A binder for this site has to satisfy two kinds of chemistry at once. Much of the surface is a sheet whose exposed side chains are greasy, with several methionines and a tyrosine among them, bordered by a loop rich in proline and aromatic residues. Set into that surface are polar groups, including histidines, an asparagine and an aspartate, which lose their contact with water when a partner covers them and so need something in return. The target is a glyoxalase/bleomycin resistance protein/dioxygenase from Cyanophyceae, and the sequence used may be a single domain of it. The binder is a minibinder of 67 residues that lays two helices and a tail-like loop against the site. No binding has been measured here: the structures are models, and every verdict on binding is likewise a computed prediction.

Target sequence: MQLNSYLMFNGNCDAAFKFYEHCFGGKIVTRMTHQEAPSAENVPSNWQDKIMHICLDLGERLLMGSDSPPGYFESPQGFYVQISLDDPAEADRIFQALAENGTIRMPFEQTFWAFRFGMLVDQFGTPWMINCEKAV

Starting binder sequence: SNEELQRQARRYYSILARGFKRLDDHEKNGSLSDAEVEADREAVREGWLETIALAAILTERRVPVQL

Predicted starting complex, target first:
């Protein structure tokens, strides 16, 4: 069984995925704007550069997303995307990178179950948990 | 099959794109009735959801998405 995430954005999906590629590494393996589709001539000009579908390949998991049509976007609520890492230095780096211009909800610190755990909402509104259990 | 997924993705994307155009034209010119606006909004929503669902399946299969 595989579990992959599909994220929705309000016109800033391209910027968000470039940011995630910077934060996590991996490779954007699919990036399709409306402009690139053969029937795109019918799509309004201000929507042509928006993301129809994008995928960041993280190795064992895929992170996917798109820009919701105008009037259909709903801010992400009621969940967190949880990432577990073994390397503490990489976990610290990723948490700090994701938190840039975001909101920290739980500081990235030692807990009774983890060497580091933290919670944040990033600058694009995606909520994350970062967990590093090494040295438990 | 992957070919069928691609055909359906193109079909739903075309429905989405046409709905976008009709709604955009209406906002500028008032070309649609209230019933037509509602139908086109639903077509855009359905076309969007079906297109991204098929794109996600193709991507998981490592098949290029071609709309």
């Amino acid at each position: 069984m595989q579990l992959n995430s599909y994220l929705m954005f309000n016109g800033n999906c391209d910027a968000a995925f470039k940011f995630y590629e910077h934060c996590f590494g991996g490779k954007i393996v699919t990036r399709m704007t409306h402009q690139e589709a053969p029937s795109a001539e019918n799509v309004p000009s201000n929507w042509q550069d928006k993301i129809m579908h994008i995928c960041l390949d993280l190795g064992e998991r895929l992170l996917m997303g798109s820009d919701s049509p105008p009037g259909y976007f709903e801010s992400p609520q009621g969940f967190y995307v949880q990432i577990s890492l073994d390397d503490p230095a990489e976990a610290d780096r990723i948490f700090q990178a994701l938190a840039e211009n975001g909101t920290i909800r739980m500081p990235f610190e030692q807990t009774f179950w983890a060497f580091r755990f933290g919670m944040l909402v990033d600058q694009f509104g995606t909520p994350w948990m970062i967990n590093c259990e090494k040295a438990v | 099959s992957n070919e069928e997924l691609q055909r359906q993705a193109r079909r739903y994307y075309s429905i989405l794109a046409r709905g976008f155009k009709r709604l955009d034209d209406h906002e500028k010119n008032g070309s649609l009735s209230d019933a037509e606006v509602e139908a086109d909004r639903e077509a855009v929503r359905e076309g969007w959801l079906e297109t991204i669902a098929l794109a996600a399946i193709l991507t998981e299969r490592r098949v290029p998405v071609q709309l």

In the starting model, helix 1 of the binder sets Tyr13 near the target's His34 and Phe20 among the target's Val43, Pro44, Trp47, Pro69 and Pro70. Helix 2 crosses the sheet, with Trp48 on the target's Met8, Ser68 and Pro69, and Thr59 hydrogen-bonded to the target's His53. In the loop that follows, Arg62 forms a salt bridge with the target's Asp57. Each variant below is compared with the parent sequence, meaning the best design up to that point.

The first variant has threonine in place of Ile52, a helix 2 residue that packs against Tyr6 and Met8 of the target. The predicted affinity of the threonine variant, set against the parent sequence, comes out about even, and the parent is kept. Thr52 still rests on the target's Tyr6 but no longer reaches Met8. Threonine is somewhat smaller and more polar than isoleucine, and the surviving contact with Tyr6 may be enough to offset this.

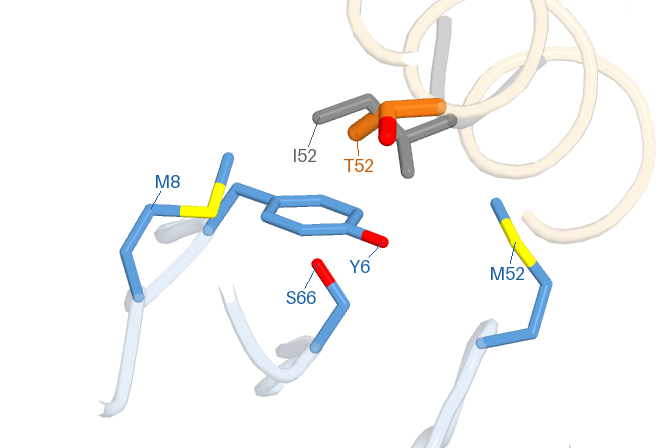
Threonine (orange) in place of the binder's Ile52 (gray), with the target's Tyr6, Met8, Met52 and Ser66 in blue. Only one of the repeated predictions is pictured each time, with dashes for its possible hydrogen bonds; some don't hold up in repeat predictions, and the text doesn't count them.

The next variant combines phenylalanine in place of Trp48 with proline in place of Ile52. In the parent, Trp48 lies on the target's Met8, Ser68 and Pro69, while Ile52 covers Tyr6 and Met8. The model says that this pair of changes weakens the interface with the target, so the parent sequence stands. Phe48 keeps all of the tryptophan's contacts and adds the target's Asp67; Pro52 keeps Tyr6 alone, and the binder's Val44 comes away from the target's Pro69. Proline fits poorly within a helix, which may be part of the cause, but the two changes are not separated here.

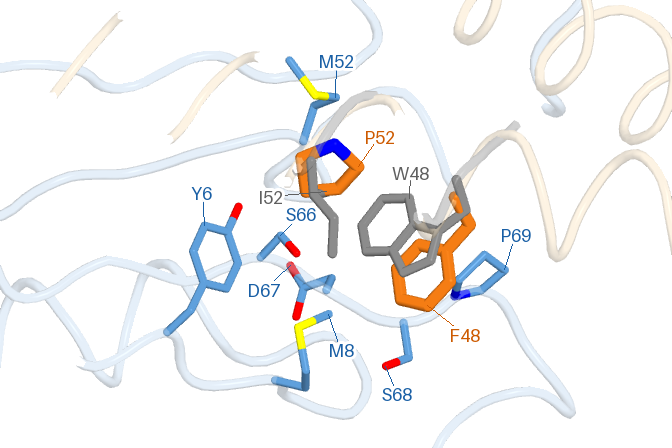
Phenylalanine in place of Trp48 and proline in place of Ile52, near the target's Tyr6, Met8, Met52, Ser66, Asp67, Ser68 and Pro69.

Three changes come together in the following variant: isoleucine in place of Phe20, phenylalanine in place of Val44 and leucine in place of Ala56. Phe20 sits in the pocket of prolines, Val43 and Trp47 on the target; Val44 touches the target's Pro69 and Tyr72; Ala56 lies against Tyr6 and Met64. The predicted grip of this variant on the target loosens by a large margin, and the parent is retained. The modelled placement is too uncertain for any new contacts to be read from it. The altered sizes of the side chains may disturb the fit, though nothing shows which change matters most.

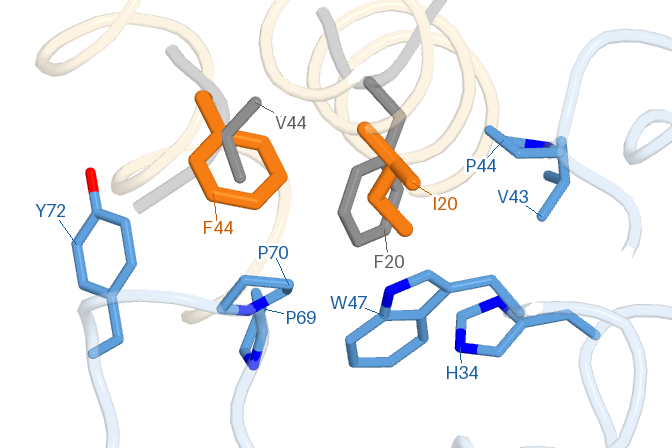
Isoleucine in place of Phe20 and phenylalanine in place of Val44, with the target's His34, Val43, Pro44, Trp47, Pro69, Pro70 and Tyr72.

Another triple variant places valine at Thr59, aspartate at Arg62 and isoleucine at Leu67. Thr59 hydrogen-bonds to the target's His53 and packs against Cys55 and Met64, Arg62 pairs with the target's Asp57, and Leu67, at the end of the loop, covers Met32 and Met52. For this variant, we'd expect binding to be weaker than the parent sequence's, and the parent remains. Val59 touches the target's Thr30 and Cys55 without the hydrogen bond, Asp62 makes no lasting contact, and Ile67 holds both methionines while adding Ala37. A likely contributor is charge: an acidic side chain cannot replace arginine as a partner for the target's Asp57.

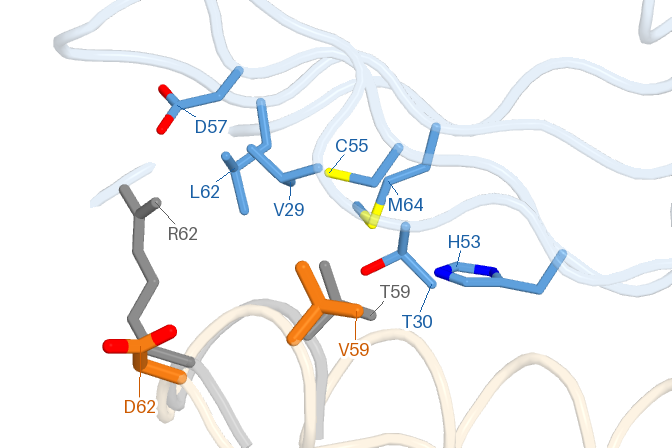
Valine in place of Thr59 and aspartate in place of Arg62, with the target's Val29, Thr30, His53, Cys55, Asp57, Leu62 and Met64.

The variant after that pairs proline in place of Ile52, which packs on the target's Tyr6 and Met8, with glycine in place of Arg62, the salt-bridge partner of the target's Asp57. Its predicted affinity, set against the parent sequence, comes out behind, and the parent is unchanged. Pro52 touches Tyr6 but not Met8, and Gly62 offers the target nothing steady. Glycine has no side chain with which to answer Asp57, which may account for some of the loss; the proline could account for the rest.

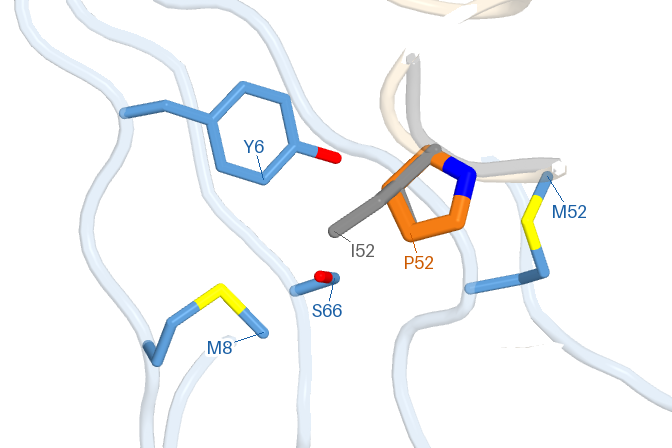
Proline in place of the binder's Ile52, beside the target's Tyr6, Met8, Met52 and Ser66.

A single change follows in helix 2: isoleucine in place of Val44, which packs on the target's Pro69 and Tyr72. The model says that this change leaves the interface with the target more or less intact, so the parent sequence carries on. Ile44 stays against Tyr72 but gives up Pro69. Valine and isoleucine are both greasy and differ little in size, which probably explains why the exchange costs so little.

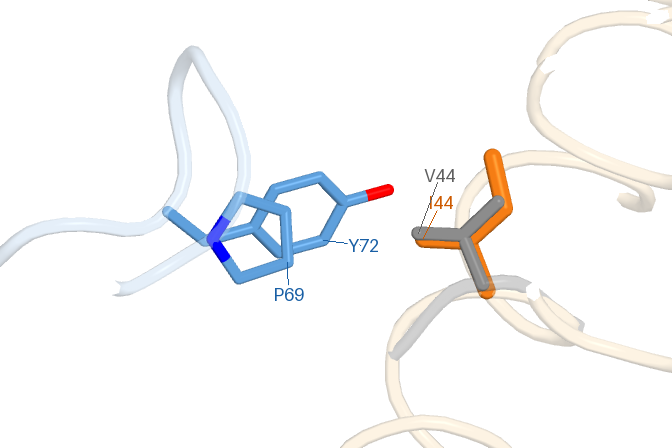
Isoleucine in place of the binder's Val44, with the target's Pro69 and Tyr72.

Further along the same helix, the next variant carries tyrosine in place of Ala55, a small residue that rests on the target's His53. The predicted grip on the target neither tightens nor loosens appreciably, and the parent is kept. Tyr55 retains His53 and extends to the target's Met32, while the binder's Leu67 lets go of Met52. The new contact may simply be paid for by the one given up nearby.

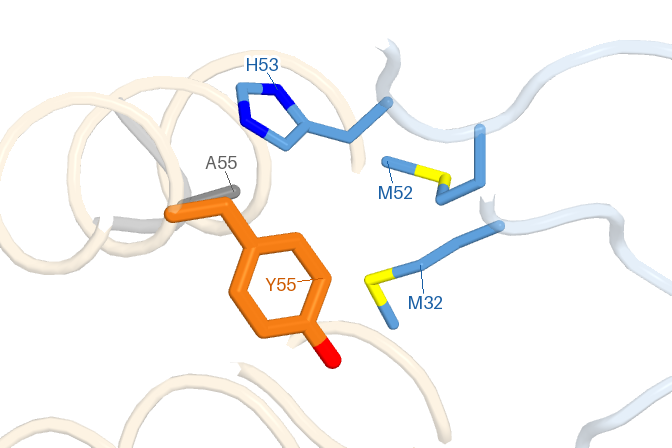
Tyrosine in place of the binder's Ala55, with the target's Met32, Met52 and His53.

In helix 1, tyrosine takes the place of Leu16, whose side chain only grazes the target's His34 and Met52. For the tyrosine variant, we'd expect binding to be stronger than the parent's, and this variant becomes the new parent sequence. Tyr16 packs firmly against the target's His34 and Pro69, although the binder's Phe20 no longer touches Pro69. The larger aromatic side chain probably fills space that leucine left poorly covered.

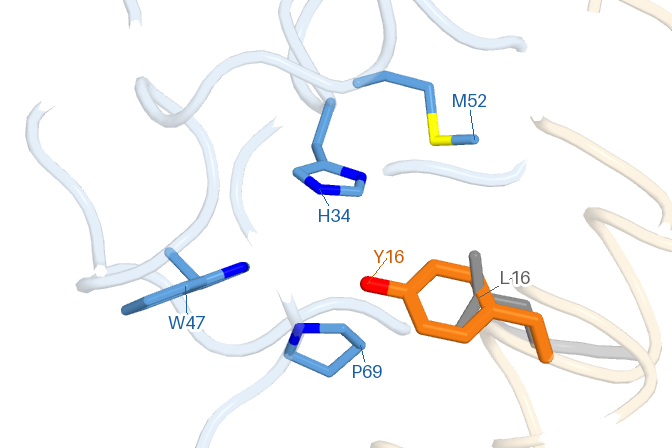
Tyrosine in place of the binder's Leu16, with the target's His34, Trp47, Met52 and Pro69.

One helical turn earlier, serine replaces Tyr13, which hydrogen-bonds to the target's His34 and packs on Ala37, Ser39 and Met52. The predicted affinity of the serine variant, set against the parent sequence, comes out about even, and the parent stays. Ser13 itself does little more than brush the target's Pro38. Around it, however, the binder's Tyr16 gains a hydrogen bond to His34 and a contact with Met52, and Trp48 reaches Tyr72, while Phe20 loses Val43. Tyr16 may therefore be compensating for much of what the smaller side chain gives up.

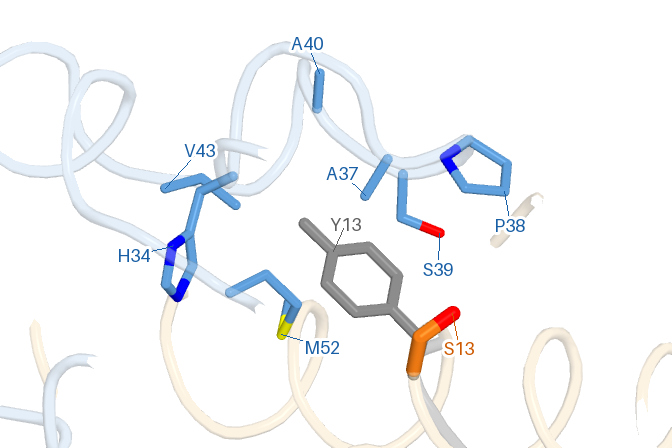
Serine in place of the binder's Tyr13, with the target's His34, Ala37, Pro38, Ser39, Ala40, Val43 and Met52.

Position 52 now receives leucine in place of isoleucine, which in the parent packs on the target's Tyr6 and Met8. The model says that leucine leaves the interface with the target about as strong as before, and the parent sequence is retained. Leu52 keeps both neighbors and adds Met52 and Ser66, while the binder's Trp48 also touches Tyr72. These extra contacts bring no clear predicted gain, perhaps because isoleucine and leucine are so alike in size and greasiness.

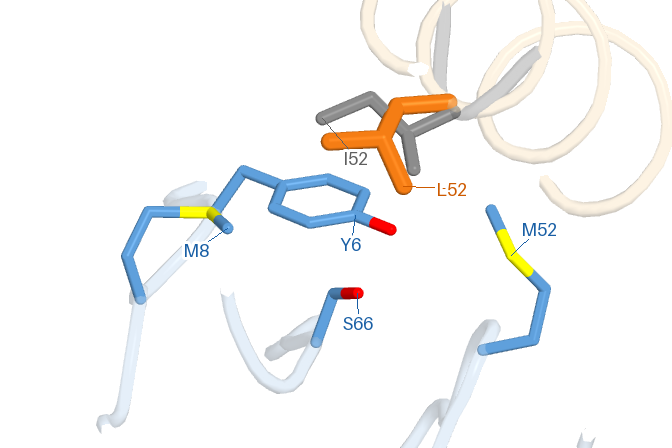
Leucine in place of the binder's Ile52, with the target's Tyr6, Met8, Met52 and Ser66.

The following variant joins leucine in place of Ala56, which lies on the target's Tyr6 and Met64, to threonine in place of Arg62, which forms the salt bridge with Asp57. The predicted grip of this variant on the target loosens, and the parent remains. Leu56 keeps the alanine's contacts, but Thr62 has no steady one. Elsewhere the binder's Trp48 gains a hydrogen bond to the target's Ser66 and Ile52 moves from Met8 to Met52, while Thr59 leaves Met64 and Leu67 leaves Met52. Threonine carries no charge to pair with Asp57, a plausible part of the loss, though the bulkier Leu56 may share in it.

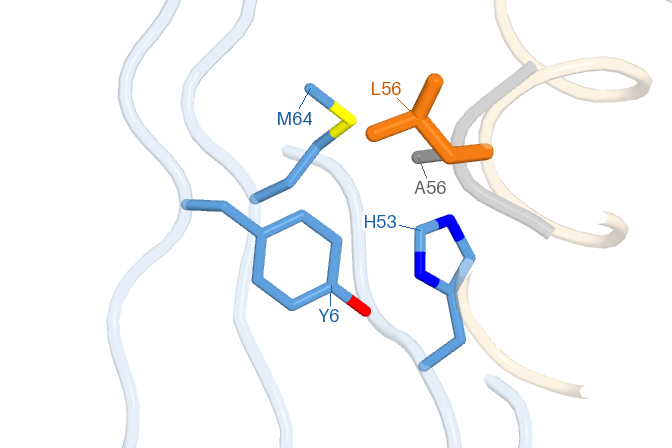
Leucine in place of the binder's Ala56, with the target's Tyr6, His53 and Met64.

Two changes far apart in the sequence come next: threonine in place of Ala17, which lightly grazes the target's Ser39, Asn42 and Val43 from helix 1, and glutamate in place of Pro64, a loop residue with no steady contact. For this variant, we'd expect binding to be stronger than the parent's, and it becomes the new parent sequence. Thr17 now packs on the target's Val43, Glu64 still touches nothing, and the binder's Tyr16 gains a hydrogen bond to His34. The slightly larger threonine may improve the cover over Val43, but the share owed to glutamate is unknown.

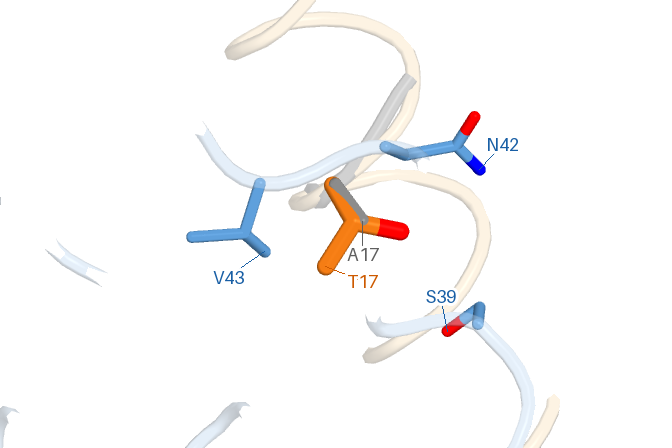
Threonine in place of the binder's Ala17, with the target's Ser39, Asn42 and Val43.

Three positions away from the target change together in the next variant: asparagine in place of Gln6 and leucine in place of Gln8, both in helix 1, and arginine in place of Ile57 in helix 2. None of the original residues has a steady contact with the target. The predicted affinity of this variant, set against the parent sequence, comes out ahead, and it becomes the parent in turn. The new side chains do not touch the target either; the one gain is a hydrogen bond from the binder's Glu60 to the target's Asn4. The contacts do not otherwise explain the improvement, and it cannot be assigned to any one of the three changes.

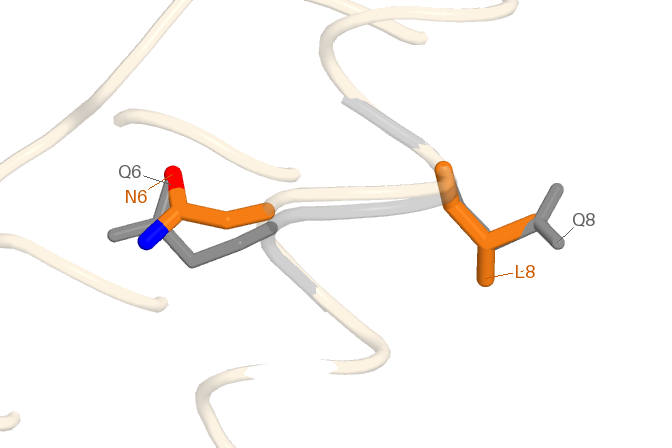
Asparagine in place of Gln6 and leucine in place of Gln8 on the binder, where no target residue is close enough to be drawn.

At the end of the loop, valine replaces Leu67, which packs on the target's Met32 while its backbone hydrogen-bonds to Ser39. The model says that this change leaves the interface with the target largely intact, and the parent sequence is kept. Val67 retains the backbone hydrogen bond but packs on Met52 instead of Met32. The binder's Trp48 gains Tyr72 and loses its hydrogen bond to Ser66, Tyr16 loses its hydrogen bond to His34, and Thr51 leaves Met52. Valine is smaller but still greasy, so it may suit this methionine-lined patch nearly as well.

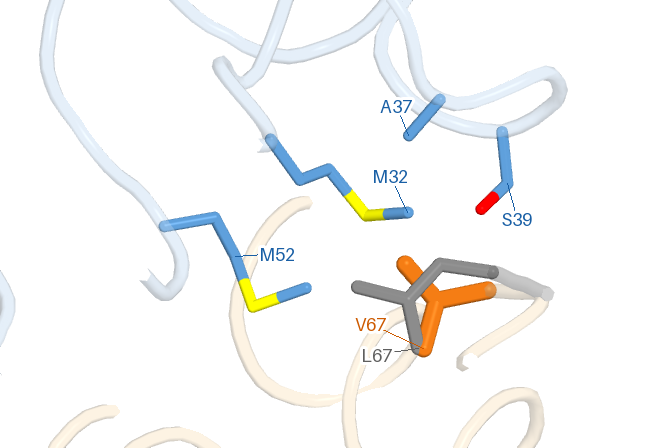
Valine in place of the binder's Leu67, with the target's Met32, Ala37, Ser39 and Met52.

A further variant brings together histidine in place of Tyr13, valine in place of Ala55 and glutamine in place of Arg62. Tyr13 hydrogen-bonds to the target's His34 and packs on Ala37, Ser39, Ala40 and Met52; Ala55 rests on His53; Arg62 pairs with Asp57. The predicted grip of this variant on the target loosens greatly, and the parent stays in place. His13 keeps only Met52, Val55 keeps His53, and Gln62 makes no steady contact. Leu67 gains Met52 but loses its backbone hydrogen bond to Ser39, Trp48 loses its hydrogen bond to Ser66, and Thr59 leaves Met64. Neutral glutamine cannot restore the salt bridge, which is probably one cause among several.

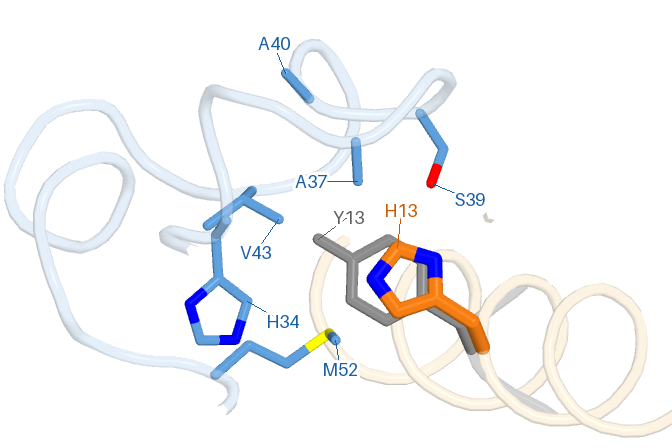
Histidine in place of the binder's Tyr13, with the target's His34, Ala37, Ser39, Ala40, Val43 and Met52.

Finally, valine takes the place of Thr17, which packs on the target's Val43. For the valine variant, we'd expect binding to be roughly on par with the parent's, and the parent sequence is retained. Val17 holds Val43 and adds Asn42, while the binder's Tyr13 leaves Ala40 and Leu67 loses its backbone hydrogen bond to Ser39. Since threonine and valine are nearly the same size, filling the space may matter more here than the hydroxyl group.

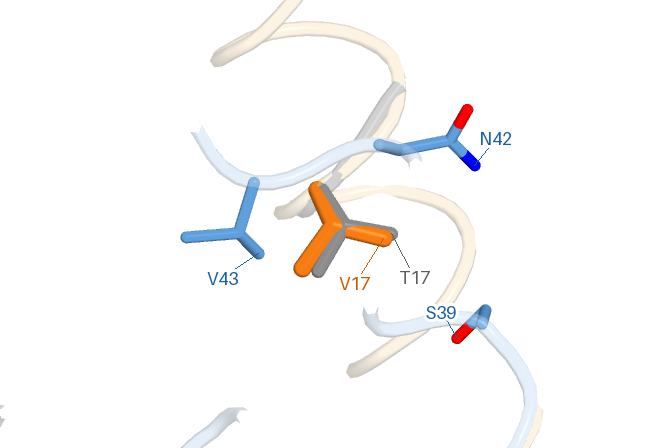
Valine in place of the binder's Thr17, with the target's Ser39, Asn42 and Val43.

The best design overall is therefore the variant with Asn6, Leu8 and Arg57, which also carries the earlier Tyr16, Thr17 and Glu64. It is predicted to bind far more strongly than the starting design, and its modelled interface is a confident one.

Final binder sequence: SNEELNRLARRYYSIYTRGFKRLDDHEKNGSLSDAEVEADREAVREGWLETIALAARLTERRVEVQL

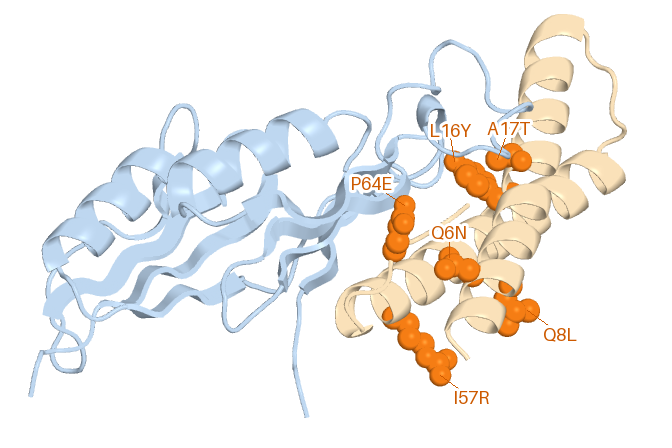
The whole final complex, with the target in pale blue, the binder in pale orange, and the binder side chains that differ from the start as orange spheres.

Taken together, the predictions favor a binder that meets this target with greasy and aromatic side chains over most of the surface and with well-placed polar groups at a few points. On helix 1, position 16 calls for a large aromatic: tyrosine against the target's His34 and Pro69 is the clearest gain from a single change. With Tyr16 present, position 13 tolerates serine, although histidine there belongs to a variant that fails badly in company. Position 17 accepts threonine or valine beside the target's Val43. Phe20 is best left in its pocket of prolines and Trp47, since its one replacement, by isoleucine, falls within a much weaker combination.

On helix 2, position 52 needs a side chain that can rest on the target's Tyr6. Isoleucine, leucine and threonine serve about equally, whereas proline appears only in weaker variants, each with a second change. Position 44 takes valine or isoleucine, and position 55 takes alanine or tyrosine. Leucine at position 56 and valine at position 59 are found only in losing combinations, so keeping Ala56 and Thr59 is the cautious choice. Trp48 also merits keeping, though its replacement by phenylalanine was never tried alone.

In the loop, position 67 wants a greasy side chain for the target's methionines, and valine does about as well as leucine. Arg62 carries the most consistent warning: aspartate, glycine, threonine and glutamine all lose the salt bridge to the target's Asp57, and every variant containing one of them is predicted to be weaker. Each had other changes beside it, so the case is strong but not isolated. Lastly, the gain that came with changes at positions 6, 8 and 57 suggests that residues away from the target can matter too, for reasons the contacts do not reveal.